The surface of acyl carrier protein covered by this nanobody (VHH) is a largely helical patch, where a cluster of hydrophobic side chains is bordered by acidic residues and short loops. Every structure and every effect on binding described here comes from computation, not from experiment.

The target sequence is: MASQLDFKELQELSAEILGIDPEQVQMDKSFQRDLAADSLDLVELIAAIEDKYDVELPDEELEKMKTIADLWKFLEQKTAERLEA

The starting nanobody, numbered sequentially and not by an antibody scheme, is: QVQLQESGGGTVQPGGSLKLSCSAAPESTIKIEILGWFRQAPGQEREFVAGISLDDDRTYYADSVKGRFTISRDNAMNAVYLQMNSVKAEDTAVYYCAAIAVSVSSGGGLPRIYWGQGTQVTVSS

Computed backbone of the complex, before any changes:
Amino acid sequence: MASQLDFKELQELSAEILGIDPEQVQMDKSFQRDLAADSLDLVELIAAIEDKYDVELPDEELEKMKTIADLWKFLEQKTAERLEA
Amino acid sequence: QVQLQESGGGTVQPGGSLKLSCSAAPESTIKIEILGWFRQAPGQEREFVAGISLDDDRTYYADSVKGRFTISRDNAMNAVYLQMNSVKAEDTAVYYCAAIAVSVSSGGGLPRIYWGQGTQVTVSS
Repeated sequence: MASQLDFKELQELSAEILGIDPEQVQMDKSFQRDLAADSLDLVELIAAIEDKYDVELPDEELEKMKTIADLWKFLEQKTAERLEA
Repeated sequence: QVQLQESGGGTVQPGGSLKLSCSAAPESTIKIEILGWFRQAPGQEREFVAGISLDDDRTYYADSVKGRFTISRDNAMNAVYLQMNSVKAEDTAVYYCAAIAVSVSSGGGLPRIYWGQGTQVTVSS
């Protein structure tokens, strides 16, 4: 079965955790600069992402992630790896 | 890595008070942004309790503890304290000190959370 990865679902989850409108969650937005997320919000979001998508976000990936697009690309990569397995 | 040491747990009567302490020892490549506490009761998920930003001393509280718990820090050390007042039976849990931190070499990617080993708080009549 093909991946069930849906950007709207990521938008809604991120908006719920960050306390913002889902329409603000766009690919080019920075978590800190544009969405004004603080570190507590972000660790809560990371935990929610790991639980919802059954993935593990390693330190080396977290260090590089600044935007919604960065997170989305990681999820796309993990979904592709599961289809290959 | 961040070394975290909790102390101060124990048994307290409903309506009583207890003070938890935590000290943090981060490696030089790690900057702690928020230091605080989570808790986990049997059969439940770990939940946030309170935290303090080490940059500006902004405090954060879960709704369930607002007005009863106070977080504070020692400016001379990476140490935080959780003053628990008016404790209730539902406050019974293992309390984990937690550090929310970023790599200083990365220039501010997403943060990671580091955990202490936990200290038991039991509210019993």

In the starting model, CDR3 supplies most of the contacts. Its L110 lies among the target's F31, L42, I46, L62 and M65, while I100 and P111 cover the helix bearing S39 and V43. Binder residues S103, S106 and R112 meet the acidic side of the patch, at E63 and D59. Outside CDR3, the binder's E33, I34, F48 and Y60 gather around target residues D38 to L40. Each variant is compared with its parent, the best design up to that point, and mutations are always in the binder.

The first variant carries G109A, at a CDR3 glycine that only grazes the target's Q32, L62, E63 and M65. Predicted affinity is essentially unchanged, and the starting design remains the parent. The alanine packs against E63 and K66, and the binder's G107 gains a backbone hydrogen bond to K66, but these additions bring no evident benefit in this loop.

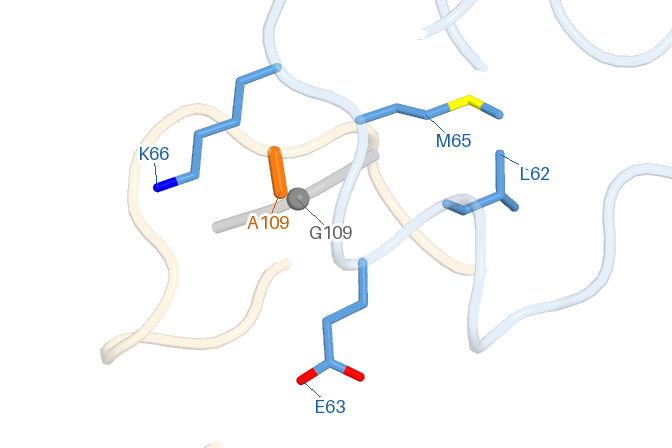
G109A beside target residues L62, E63, M65 and K66, with the old side chain in gray, the new one in orange and the target's residues in blue. Only one of the repeated predictions is pictured each time, with dashes for its possible hydrogen bonds; the text follows the consensus of the predictions, so the two can differ.

G107K/G108A replaces the two preceding glycines, both in faint contact with the target's K66 and the second also with Q32. The variant ranks worse and is set aside. K107 finds no stable partner, and A108 only brushes Q32, M65 and K66. A lysine may be unwelcome near the positive charge of K66, or the loop may need a glycine at 108; the pair does not separate these explanations.

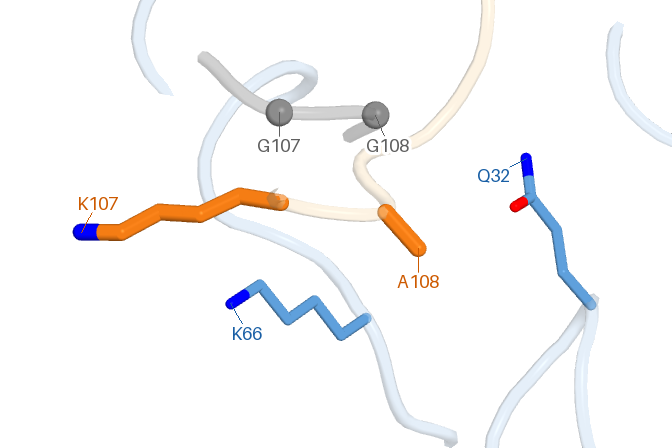
G107K/G108A with target residues Q32 and K66.

G107P changes only the first of those glycines, the one that skims K66. This mutation is predicted to improve binding, and the variant becomes the parent. P107 makes a backbone hydrogen bond to the target's K66. Because the proline ring restricts backbone rotation, it plausibly holds a flexible, glycine-rich stretch closer to its bound shape.

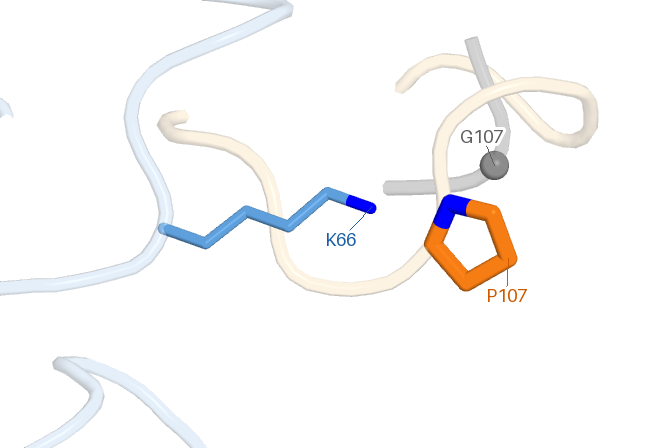
G107P with target residue K66.

V102T puts a hydroxyl on a CDR3 residue that has no persistent contact with the target. The change is predicted to be harmless but no help, and it is not kept. The threonine just reaches the target's Q32, while the binder's E33 loses its hydrogen bond to S39. A position so peripheral probably has little reason to distinguish two side chains of similar shape.

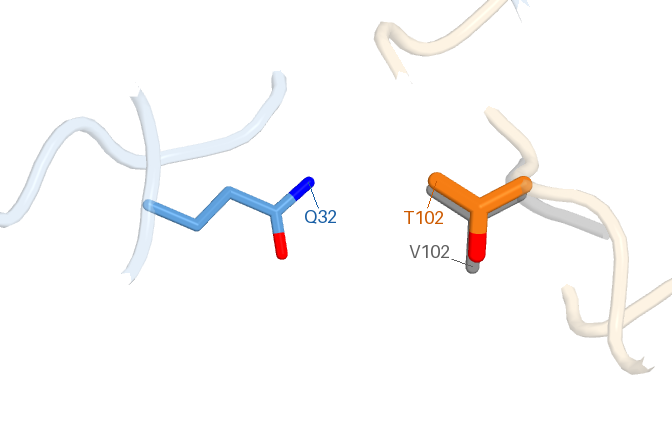
V102T with target residue Q32.

L110I alters the leucine that packs against the target's F31, L42, I46, L62 and M65 and forms backbone-to-backbone hydrogen bonds with the last two. Predicted affinity is far lower, so leucine stays. Isoleucine keeps the hydrogen bonds but no longer contacts L42, and the neighboring P111 comes away from the target's V43. The two isomers differ in where the side chain branches, which suggests that this pocket selects for shape as well as hydrophobicity.

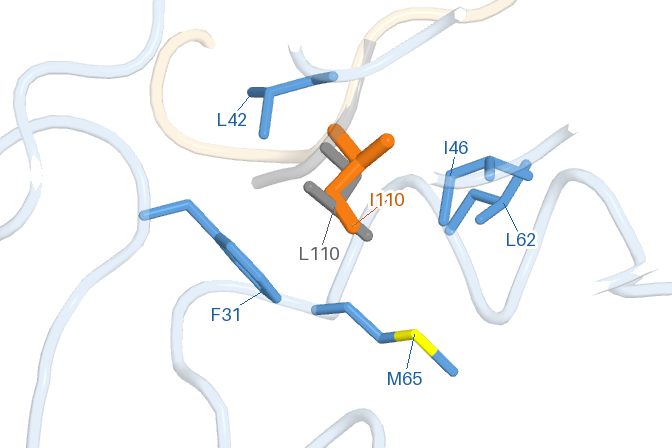
L110I among target residues F31, L42, I46, L62 and M65.

P107E exchanges the proline, whose backbone bonds to the target's K66, for an acidic residue. The variant ranks below the parent, which is retained. Glutamate makes the same backbone hydrogen bond but forms no salt bridge with the lysine. Since the bond survives, the advantage of proline seems more likely to lie in its conformational restraint.

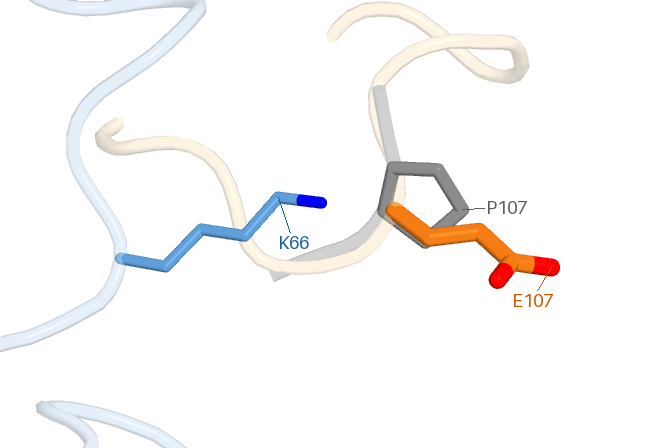
P107E with target residue K66.

S103G removes a small CDR3 side chain that rests against the target's E63. It is predicted to impair binding and is not carried forward. The glycine hardly touches E63, and in CDR1, I34 loses contact with the target's S39. Added backbone freedom is one possible cost, alongside the lost packing.

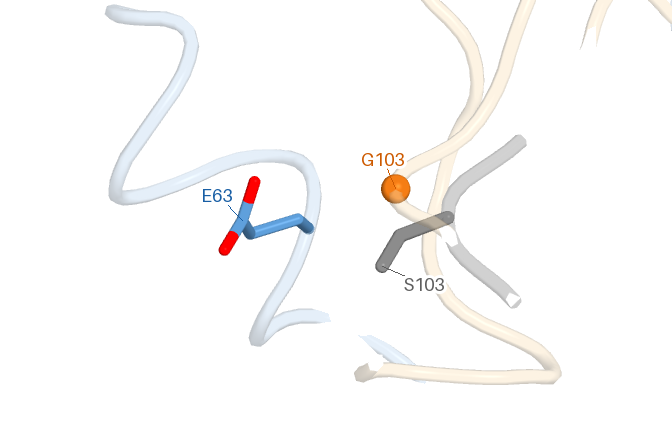
S103G with target residue E63.

P107Q/R112K changes both the proline bonded to K66 and an arginine that, in this parent, packs against the target's D59 and L62 and forms a salt bridge with E63. Predicted affinity is lower, and neither mutation is kept. Q107 preserves the backbone bond, whereas K112 leaves L62 and moves the salt bridge to D59; the binder's I34 also parts from S39. Losing the proline might be enough to explain the result, so the effect of lysine remains uncertain.

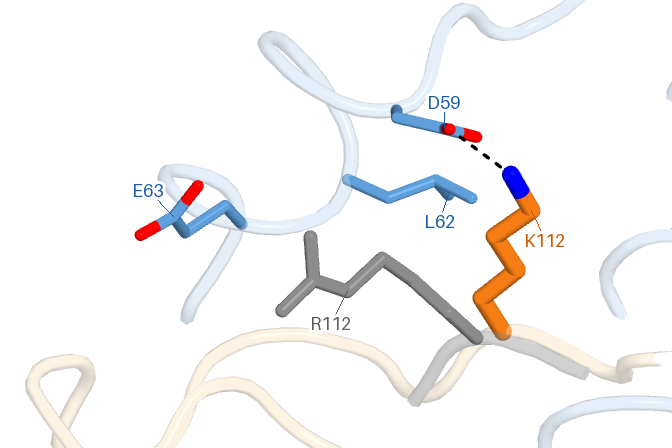
R112K, from the variant P107Q/R112K, with target residues D59, L62 and E63.

G109A is now made in the loop containing P107, where the glycine lies loosely against the target's L62, E63, M65 and K66. The variant ranks better and takes over as parent. Alanine packs on E63, although the binder's S106 gives up its packing on that residue and P111 its contact with V43. The same mutation was neutral in the starting design, so its value appears to depend on the proline, which may position the loop so that a methyl group becomes useful.

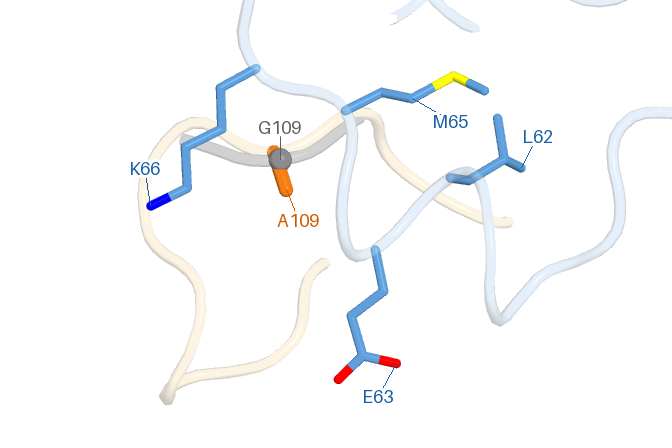
G109A in the P107 background, with target residues L62, E63, M65 and K66.

L110F places an aromatic ring where leucine sits among the target's F31, L42, I46, L62 and M65. The mutation is predicted to be very harmful, and the parent stands. Phenylalanine touches all the same residues, but of the backbone hydrogen bonds only the one to L62 remains. The larger ring probably cannot enter the pocket without displacing the main chain from M65.

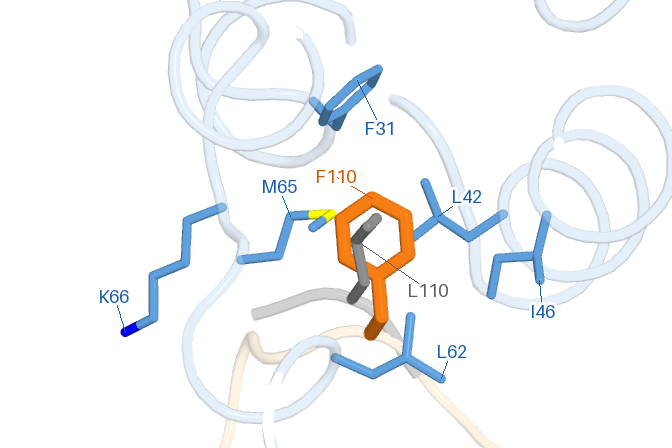
L110F with target residues F31, L42, I46, L62, M65 and K66.

Y60H/A109L combines a change to the CDR2 tyrosine lying on the target's L40 with enlargement of the alanine on E63. This variant ranks far worse and is dropped. H60 still meets L40, and L109 packs against E63 and K66 while making a backbone hydrogen bond to Q32. The adjacent L110, however, loses its contact with I46 and its backbone bond to L62. Bulk at 109 may lever L110 out of position, although the histidine could also contribute.

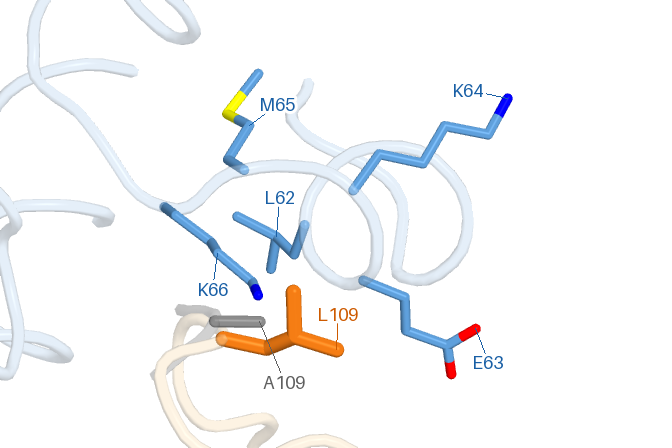
A109L, from the variant Y60H/A109L, with target residues L62, E63, K64, M65 and K66.

S103P/I113V modifies two CDR3 residues that make only marginal contact in this parent, the serine with the target's E63 and the isoleucine with V43. Predicted affinity is higher, and both mutations pass into the new parent. P103 now packs against E63 and V113 against V43. Proline may steady the loop, and the shorter valine may settle more easily against the helix, but the gain can be assigned only to the pair.

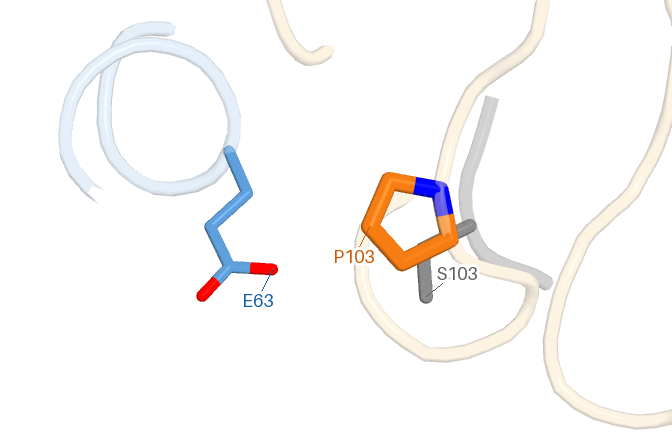
S103P, from the variant S103P/I113V, with target residue E63.

L110F is made again in this updated loop, where the leucine has the same pocket contacts and backbone bonds to L62 and M65. Once more it is predicted to impair binding severely, and leucine is retained. The bond to M65 disappears as before, and this time P107 also loses its bond to the target's K66 and P111 its packing on I46. A new backbone bond from A109 to Q32 does not compensate. The repeated result suggests that the ring is a poor fit to the pocket itself.

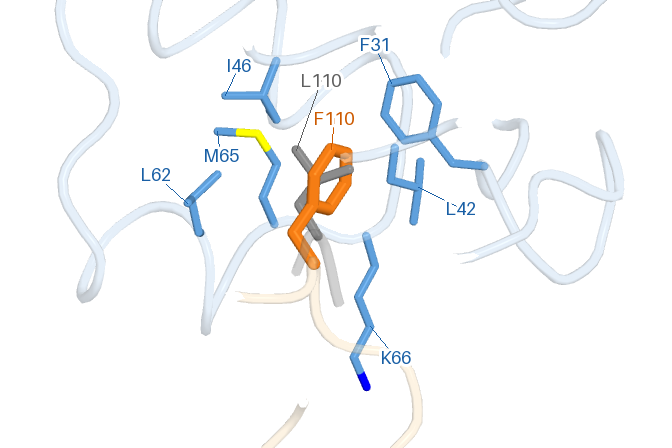
L110F in the S103P/I113V background, with target residues F31, L42, I46, L62, M65 and K66.

A109G restores the original glycine in place of the alanine that packs on the target's E63. The variant ranks far below its parent, so alanine remains. Glycine makes only glancing contact with L62, E63, M65 and K66. The penalty is large for one methyl group, and may reflect both lost packing and a looser backbone immediately before L110.

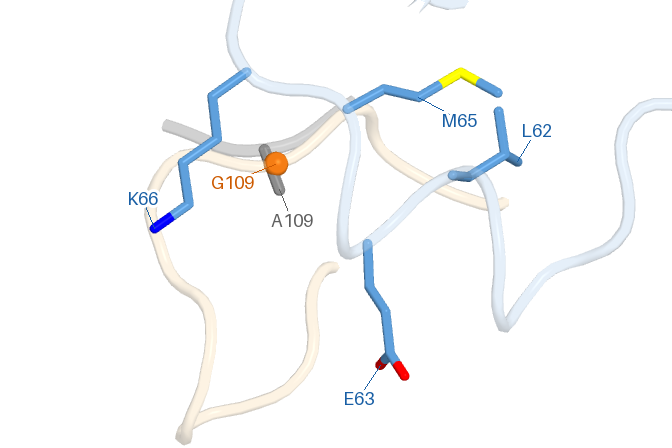
A109G with target residues L62, E63, M65 and K66.

Y60K/R112Y replaces the tyrosine on the target's L40 and the arginine that packs on D59 and pairs with E63. Together the mutations are predicted to be very harmful, and neither is adopted. K60 stays on L40 and gains salt bridges to D38 and D41, while Y112 packs against D59 and L62 but cannot make the salt bridge to E63. The binder's I34 regains S39 and A109 bonds to Q32, yet both L110 and P111 lose contact with I46. New charge pairs at the edge apparently do not offset these losses, though the share of each mutation is unknown.

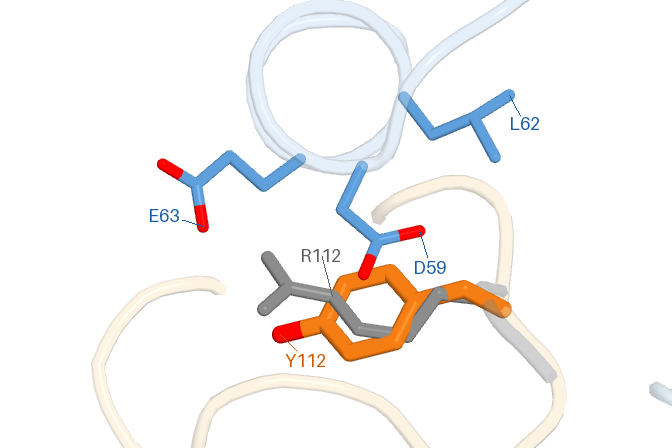
R112Y, from the variant Y60K/R112Y, with target residues D59, L62 and E63.

S106Y enlarges a CDR3 serine that, in this parent, forms a hydrogen bond to the backbone of the target's E63. Predicted affinity is lower, and serine is kept. Tyrosine packs against E63 without making that bond, and the binder's P103 loses its own contact there. A short side chain seems better placed to reach the target backbone without crowding its neighbors.

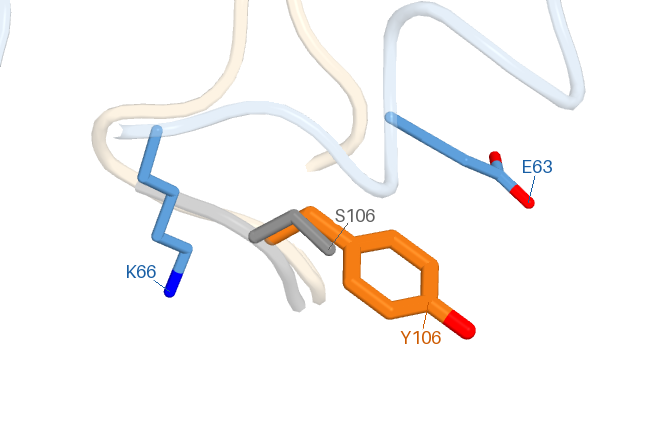
S106Y with target residues E63 and K66.

I100Q puts a polar amide in place of the CDR3 isoleucine that covers the target's S39, L40 and V43. The variant ranks far worse and is discarded. No reliable model of the complex emerges, so its contacts cannot be described. On chemical grounds, glutamine would be a poor partner for the nonpolar surface of L40 and V43.

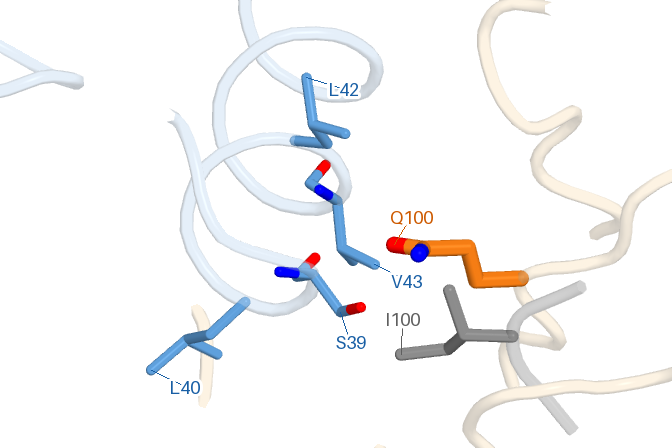
I100Q with target residues S39, L40, L42 and V43.

I100V shortens the same isoleucine, on S39, L40 and V43, by one carbon. This is predicted to impair binding, though less severely than glutamine, and the parent is unchanged. Valine holds on to S39 and V43 but falls short of L40. The position therefore appears to need both a hydrophobic side chain and enough length to span this face of the helix.

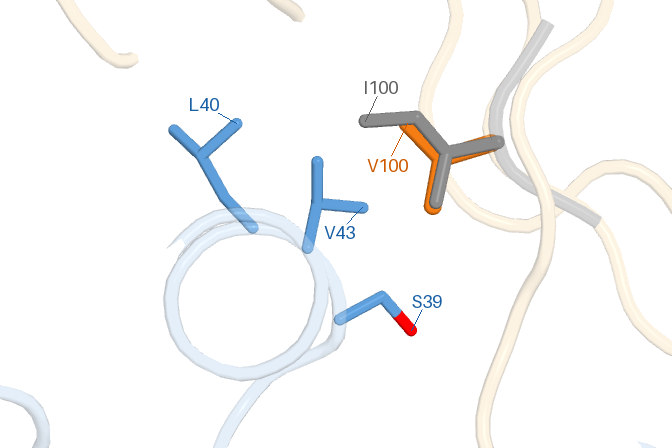
I100V with target residues S39, L40 and V43.

P103A removes the proline ring that packs against the target's E63. The variant ranks level with the parent and does not replace it. Alanine makes only slight contact with E63, so neither the ring nor its packing seems essential. This hints that I113V contributed to the earlier paired gain, and that the cost of glycine at 103 came from flexibility, although neither idea is tested directly.

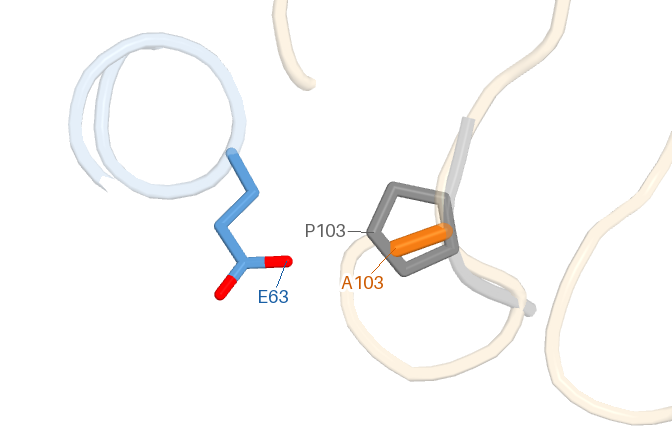
P103A with target residue E63.

The best design overall carries S103P/G107P/G109A/I113V, all in CDR3. Its predicted affinity is far higher than that of the starting nanobody, and its interface is modelled with confidence.

Its sequence is: QVQLQESGGGTVQPGGSLKLSCSAAPESTIKIEILGWFRQAPGQEREFVAGISLDDDRTYYADSVKGRFTISRDNAMNAVYLQMNSVKAEDTAVYYCAAIAVPVSSPGALPRVYWGQGTQVTVSS

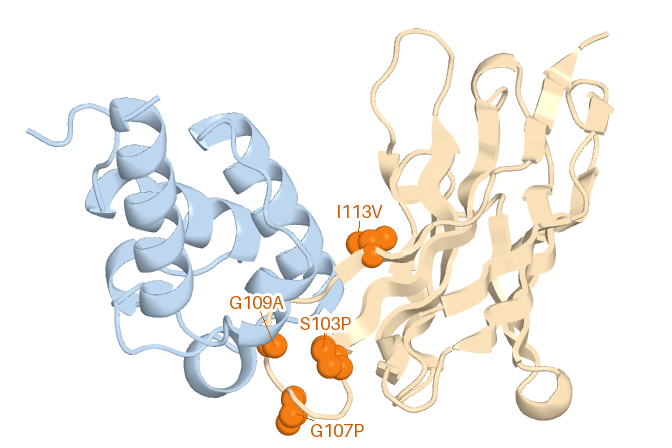
The whole final complex, with the target in pale blue, the binder in pale orange and the side chains that differ from the start as orange spheres.

The predictions favor a binder that fits this target's hydrophobic patch closely with aliphatic side chains. Position 110 calls for leucine, which fills the pocket formed by the target's F31, L42, I46, L62 and M65 while its backbone bonds to L62 and M65. Position 100 is best served by isoleucine, which spans S39, L40 and V43. Around them, the binder's P111 and V113 extend the packing, and I34, F48 and Y60 cover the target's L40.

The loop leading into L110 is predicted to do best with compact residues that limit its motion: proline at 107, alanine at 109 alongside that proline, and either proline or alanine at 103. At the acidic edge, the favored design keeps serine at 106 for the backbone of E63 and arginine at 112 for its side chain, although R112 and Y60 are changed only together with other residues. The predictions argue against isoleucine or phenylalanine at 110, a polar or shorter residue at 100, glycine at 103 or 109 once P107 is present, tyrosine at 106, and peripheral contacts gained at the expense of the central packing.